Designing a minibinder against a phosphoadenosine phosphosulphate reductase domain-containing protein from Alteromonadaceae

Target sequence: MHSMVDICSLNDKYNNVAGEDIIRSILAEAKKPIATSKFGPNAESFIKLLSKLSPTLPIIWIDVVFDNQAFRENMHSLRQRYQLNVITLCASLDEINKYESGKIPPYDSPAFSVFQKTLKVQPFERFLAEYRPDYWLTDIRQNESDARRELNIFDLKGTGTVKVAPFARDTSLKHTQYRQATKHFNDVCKPSLNLECGLHGL

Starting binder: MIKEFTAKVKGKEVKARYAKFKNFVAAGFTIEDLNLQQLVRKDGTTSVFDADKQIELPEFTATFDFDNNIEEQLLKLVDKVL

Computed backbone of the complex, before any changes:
Amino acid sequence: MHSMVDICSLNDKYNNVAGEDIIRSILAEAKKPIATSKFGPNAESFIKLLSKLSPTLPIIWIDVVFDNQAFRENMHSLRQRYQLNVITLCASLDEINKYESGKIPPYDSPAFSVFQKTLKVQPFERFLAEYRPDYWLTDIRQNESDARRELNIFDLKGTGTVKVAPFARDTSLKHTQYRQATKHFNDVCKPSLNLECGLHGL
Amino acid sequence: MIKEFTAKVKGKEVKARYAKFKNFVAAGFTIEDLNLQQLVRKDGTTSVFDADKQIELPEFTATFDFDNNIEEQLLKLVDKVL
């Protein structure tokens, strides 16, 4: 039996490593890796990179059935373009039925946190508990306007999965160029959310 | 709210639950050891999930009348994936 993953050592080792190289190193070690994406307006650069480095990597998408249809349309578009291995998750009928009105709560309200927990986080947590991936890749990154709040590249989840944010501290020109190229599409996302909104705090 | 019904499809007992929303109908079916969830959207696109195995079956498009005979129509759609 092997020792637990040492998160502090991982974060130290990769602190100054480029995000693409982090992904390459993790994929070489991983036995059962996954990624997640909301397939939002800025998702394509991350998706394209993942498809290049691991064409069969499972990419988990949670279909929040009350969300803007544009995300579902973008998911299908990118799935076809890059021949992605997408695993779609959805909340149960009972979970969906808690939101009978069909209205998404205001984003800055306590009700929104419950909405995200119920329709997005819980389905994903059930998947993690059953699938038990060793690594989970995300495109979560530190907001430039929120520079005081540091994001770790590696976090250990309670299920034993290592969450990996290879671009957590990447402020390089390459990422800025990709974000600028999708500005029109970005108008559908909240300013306070990153590409993996809803899953970040868990 | 969630409505429930039972029926037989291909000789197997089906326990069904569903709810109608503004833009879709969500349904859950229990058929012996199989648990399916179905989303029928107003544009006709239909997603089916194996809730236990996290397998999404290929989407299909079907005509669905959201105002009449919902239970009969849901059974016809689930029969396509059995």

All structures and binding outcomes here are computed predictions, not measurements.

Problem: What does A19P/F21L/Q54N do to the starting binder?

Solution: It brings a large predicted loss. Binder loop residue 21 gives up target Phe66 and Ile96, keeping only Glu100, which suggests that leucine covers this hydrophobic patch poorly. Pro19 settles against target Leu93 and Asn97, and Asn54 trades target Leu89 for hydrogen bonds to Cys90 and Arg126. No single mutation can be blamed, and the starting binder remains the current lead.

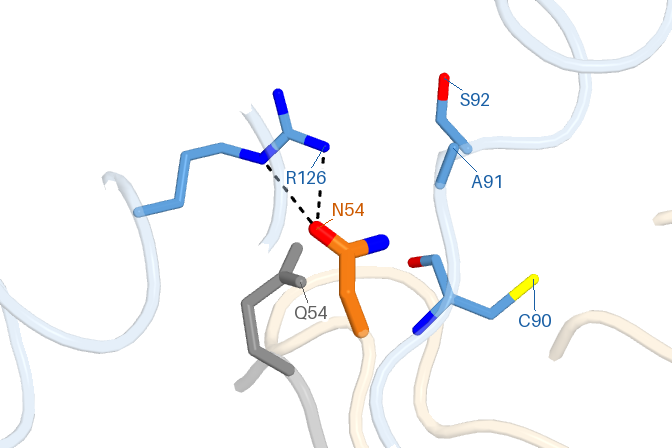
Q54N near target Cys90 and Arg126, with the old binder overlaid on the new pose, the old side chain gray, the new orange and target residues blue. Dashes in these pictures mark polar contacts in a single prediction; some don't hold up in repeat predictions, and the text doesn't count them.

Problem: How does Q54D/E59Q compare with the current lead?

Solution: This mutant is expected to be a weaker binder. Its strand residue 54 leaves target Leu89 and only grazes Phe127. Position 59 exchanges a salt bridge with target Arg72 for a hydrogen bond to Arg79. Either the lost packing or the lost charge pair could be responsible.

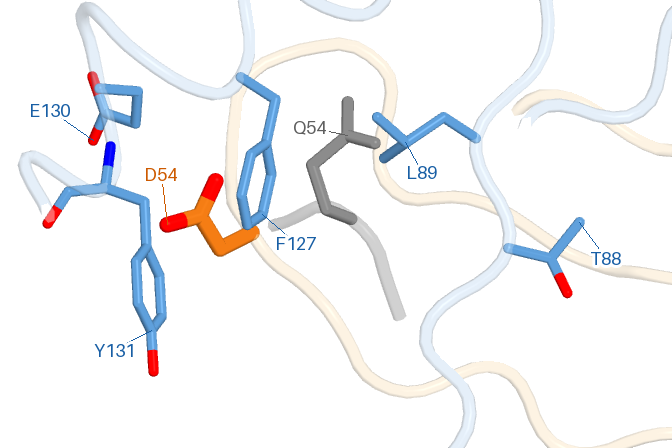
Q54D near target Leu89 and Phe127.

Problem: What follows from R17S/D52A/Q54R?

Solution: The trio is predicted to be very harmful. Binder Arg54 keeps target Leu89 and adds a salt bridge to Glu130, which Ala52 brushes. However, Ser17 cannot form the salt bridge to target Asp94, and binder Gln37 loses its hydrogen bond to the Leu93 backbone.

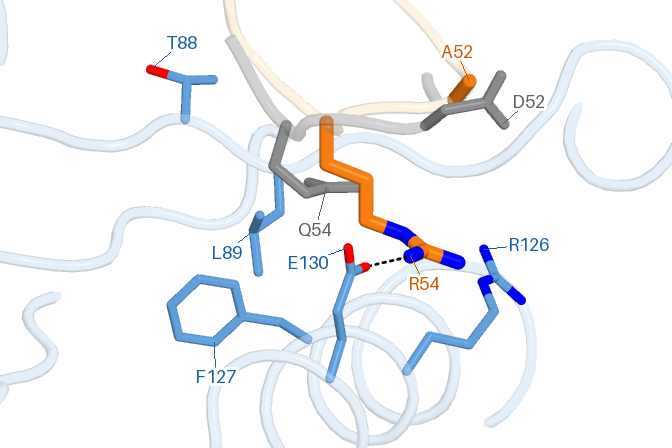
Q54R and D52A near target Leu89, Arg126 and Glu130.

Problem: What is the effect of R41E/E59D?

Solution: The predicted loss is large. Binder Arg41 paired with target Asp63 while lying near the like-charged Arg72. Glu41 pairs with Arg72 instead, and the shorter Asp59 loses its own bridge to that arginine. Two salt bridges become one, and an acid near Asp63 may be unwelcome.

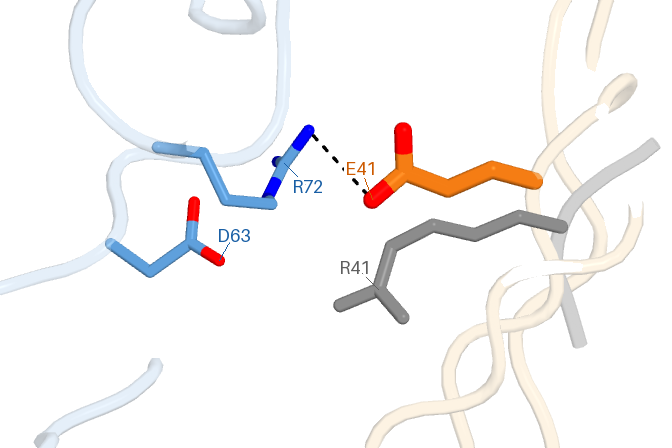
R41E with target Asp63 and Arg72.

Problem: How does Q37R/L39M fare?

Solution: Weaker binding is expected. Binder Gln37 hydrogen-bonded to the backbone of target Ala91 and Leu93, whereas Arg37 bonds to that of Cys90 and Ala91. Met39 still rests on target Val65, but binder Phe49 loses Cys90. The longer arginine may fit this stretch less well, though it is not tested alone.

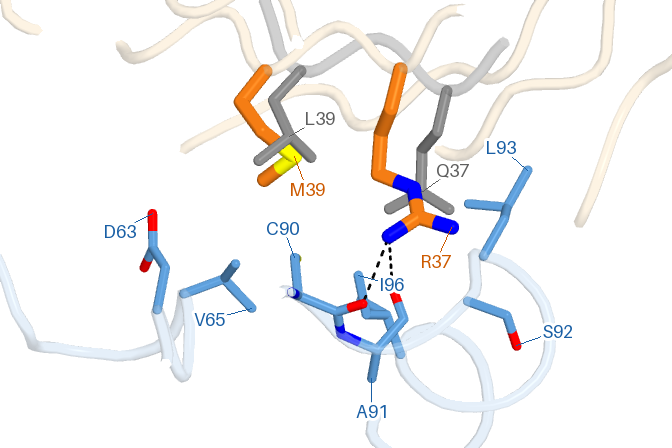
Q37R and L39M near target Val65, Cys90, Ala91 and Leu93.

Problem: What happens with A26V/R41Y?

Solution: There is a predicted gain, and this mutant becomes the current lead. Binder Ala26 scarcely reached target Leu93, while Val26 nestles against both Leu93 and Ile96. Tyr41 hydrogen-bonds to target Asp63 and Asn68 and lies against Arg72 without the former charge repulsion. Binder Glu59 also gains a salt bridge to target Arg79. Both mutations plausibly contribute.

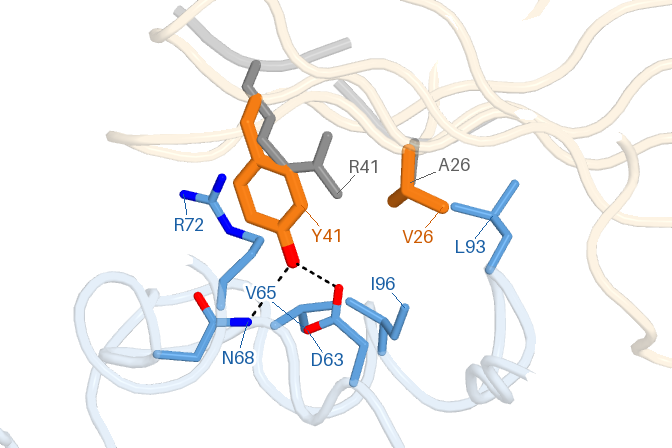
R41Y and A26V with target Asp63, Asn68, Arg72, Leu93 and Ile96.

Problem: What does E56Q/P58L/V78L do to the current lead?

Solution: It is predicted to be helpful, and all three mutations are carried forward. Binder Gln56 now bonds backbone to backbone with target Thr88, as Gln54 does with Cys90. Neither Leu58 nor the helix residue Leu78 touches the target steadily. Removing a proline may let the binder's strand pair more regularly with the target's, but the mutations' separate effects are unknown.

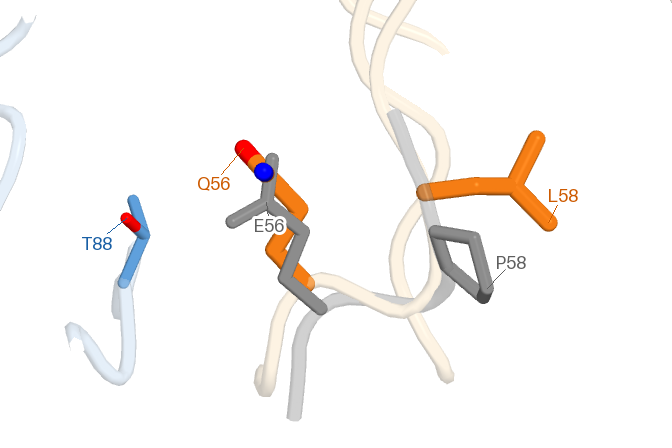
E56Q and P58L near target Thr88.

Problem: How does V26L/Q54L compare?

Solution: The pair is predicted to be harmless but no improvement, so the current lead stays. Binder Leu26 covers target Leu93 and Ile96 as valine did. Leu54 gives up glutamine's side-chain hydrogen bonds, leans on target Ala91 and Ser92, and keeps the backbone pairing with Cys90, which may be what matters more.

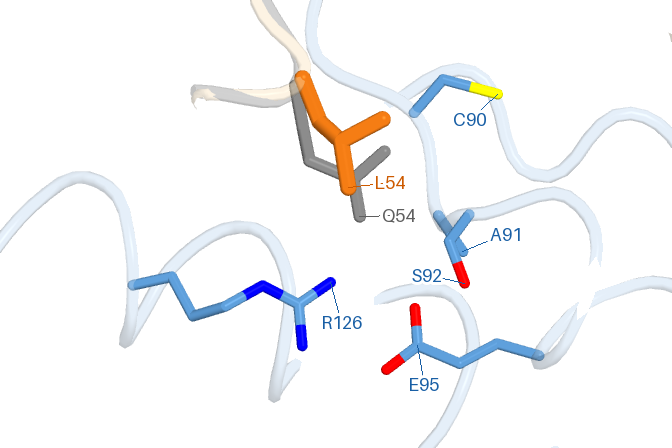
Q54L near target Cys90, Ala91, Ser92 and Arg126.

Problem: What comes of D43E/I55V?

Solution: Predicted binding is essentially unchanged, and the mutant is set aside. Binder Glu43 preserves the loop's salt bridge with target Arg72. The smaller Val55 holds target Leu89 but loses Phe127, a contact that seems dispensable here.

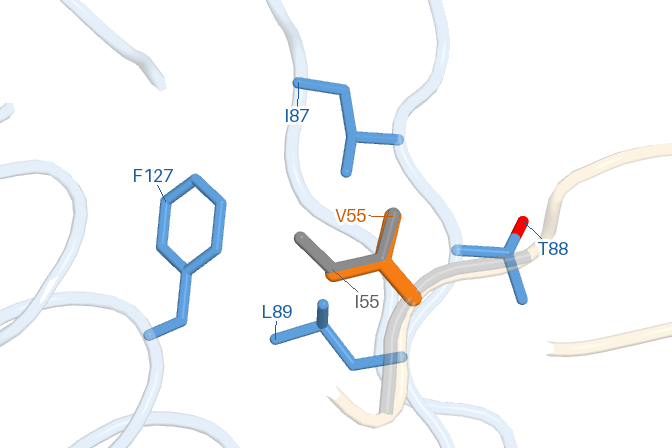
I55V near target Leu89 and Phe127.

Problem: What is the result of I2L/F21M/F24I?

Solution: Neither gain nor loss is predicted, and the current lead stands. Binder Leu2 keeps target Leu93 and Asn97, and Met21 keeps Phe66, Ile96 and Glu100. Ile24 retains target Val65 but loses Phe66 and Ile96. Aromatic rings appear optional while nonpolar side chains still cover the patch between them.

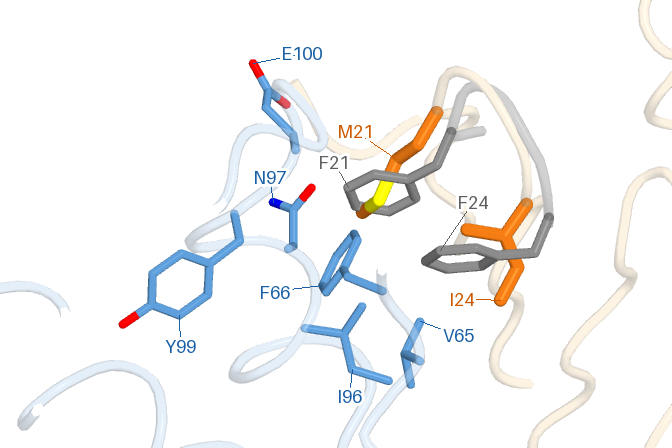
F21M and F24I near target Val65, Phe66, Ile96 and Glu100.

Problem: How does M1L/L39V fare?

Solution: It is expected to bind about as well, and is not kept. Binder residue 1 bonds to target Glu100 through its backbone, which leucine can do equally. Val39 only skims target Val65, so leucine's closer packing seems to count for little.

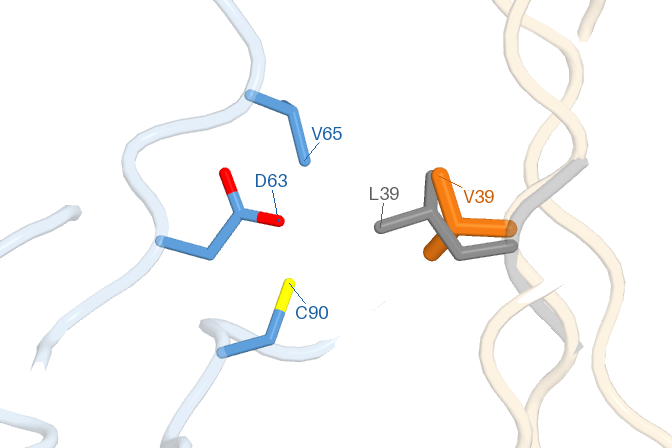
L39V near target Val65 and Cys90.

Problem: What does I2L/F21Y bring?

Solution: The predicted effect is neutral, leaving the current lead in place. Binder Leu2 again matches isoleucine. Tyr21 keeps phenylalanine's partners, adds target Tyr99 and Gly102, and hydrogen-bonds to the Ile96 backbone, while binder Gln54 loses target Arg126. Extra contacts need not mean stronger predicted binding.

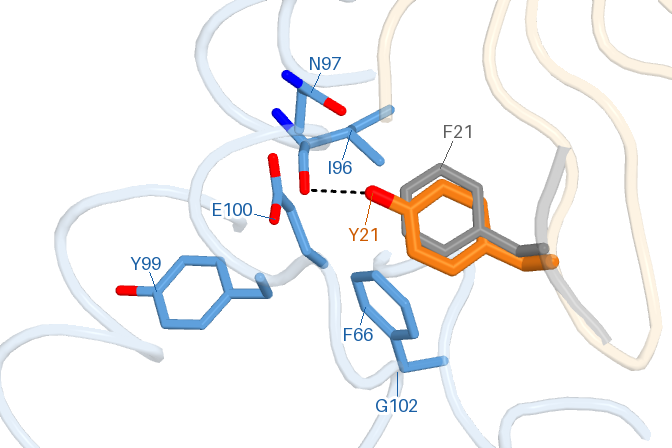
F21Y with target Phe66, Ile96, Tyr99, Glu100 and Gly102.

Problem: What happens with F21P/F24N/K53M?

Solution: This mutant is expected to be a far weaker binder. Its Pro21 loses target Ile96, and the polar Asn24 abandons Val65, Phe66 and Ile96 altogether. Met53 gains contact with target Glu130. Uncovering the hydrophobic patch is the likeliest cause, though proline may also distort the binder's loop.

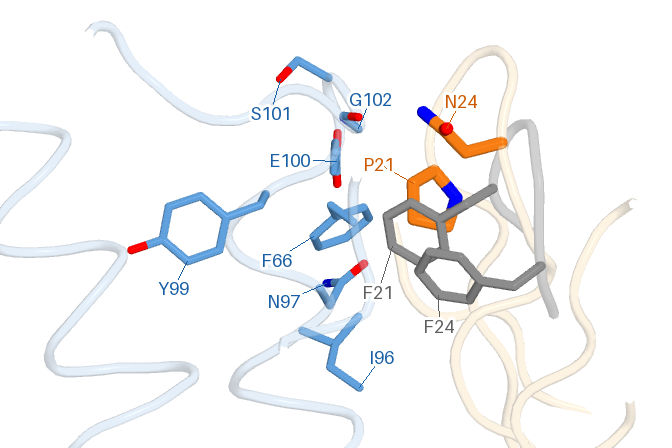
F21P and F24N near target Phe66, Ile96 and Glu100.

Problem: What is the effect of Q37D/Y41L/Q54F?

Solution: A loss is predicted. The shorter binder Asp37 loses the hydrogen bonds to the backbone of target Ala91 and Leu93. Leu41 keeps only target Arg72, having no hydroxyl for Asp63 and Asn68. Phe54 retains the pairing with target Cys90, as the tolerated Leu54 did, so suspicion falls more on positions 37 and 41.

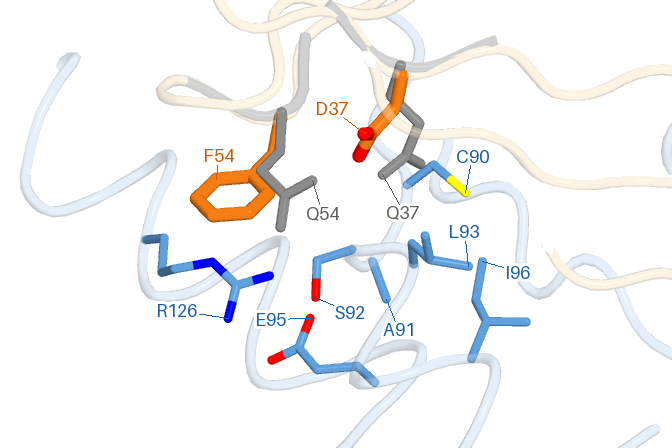
Q54F and Q37D near target Cys90, Ala91, Leu93 and Arg126.

Problem: How does I2V/D43P compare?

Solution: The pair is predicted to be harmful. Binder Val2 keeps target Asn97 but falls short of Leu93, and Pro43 forfeits the salt bridge to Arg72. Binder Gln37 also loses both bonds to the target's backbone, hinting at a wider shift in fit.

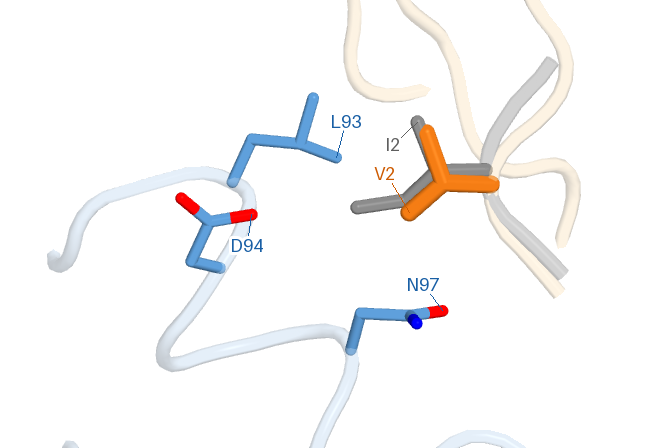
I2V near target Leu93 and Asn97.

Problem: What follows from R17E/L39V?

Solution: Little change is predicted, and the current lead stays. Binder Glu17 still lies against target Leu93, although a like charge beside Asp94 replaces the salt bridge. Val39 again loosens contact with target Val65. The Asp94 bridge thus looks dispensable, and its loss may not explain the earlier mutant containing R17S.

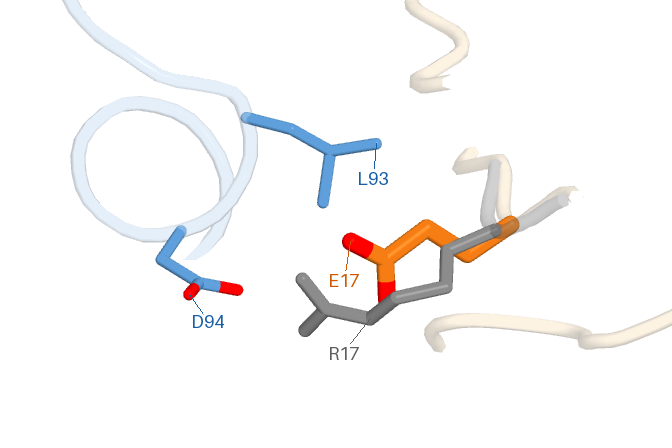
R17E with target Leu93 and Asp94.

The best design carries A26V/R41Y/E56Q/P58L/V78L and is expected to be a much stronger binder than the start, with a confidently modelled interface.

Final binder: MIKEFTAKVKGKEVKARYAKFKNFVVAGFTIEDLNLQQLVYKDGTTSVFDADKQIQLLEFTATFDFDNNIEEQLLKLLDKVL

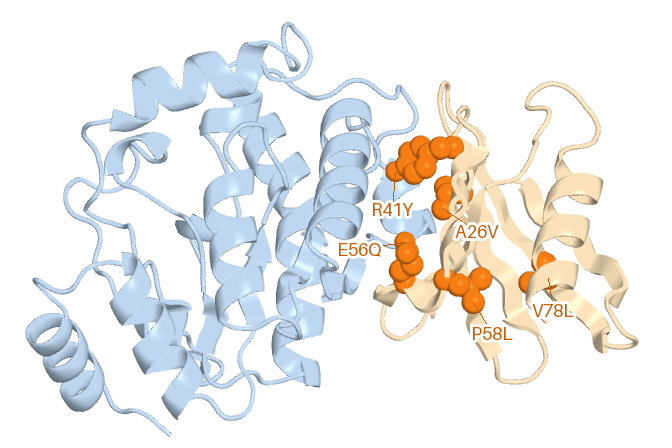
The final complex, with the target pale blue, the binder pale orange and side chains that differ from the start as orange spheres.

The predictions favor nonpolar cover for target Val65, Phe66, Leu93 and Ile96. On the binder, that means phenylalanine, tyrosine or methionine at 21, phenylalanine or isoleucine at 24, valine or leucine at 26, and isoleucine or leucine at 2. They also favor a binder strand whose residues 54 and 56 pair with the backbone of target Cys90 and Thr88, as seen with Gln56 and Leu58.

For polar contacts, they favor binder Gln37 against the backbone of target Ala91 and Leu93, Tyr41 beside Asp63, Asn68 and Arg72, an acid at 43 for Arg72, and Glu59 for Arg79. Mutants predicted to lose binding include those that strip the hydrophobic patch, put proline at binder positions 19, 21 or 43, or replace Gln37, Tyr41 or Glu59. These are the changes to avoid, though each was tested only alongside others.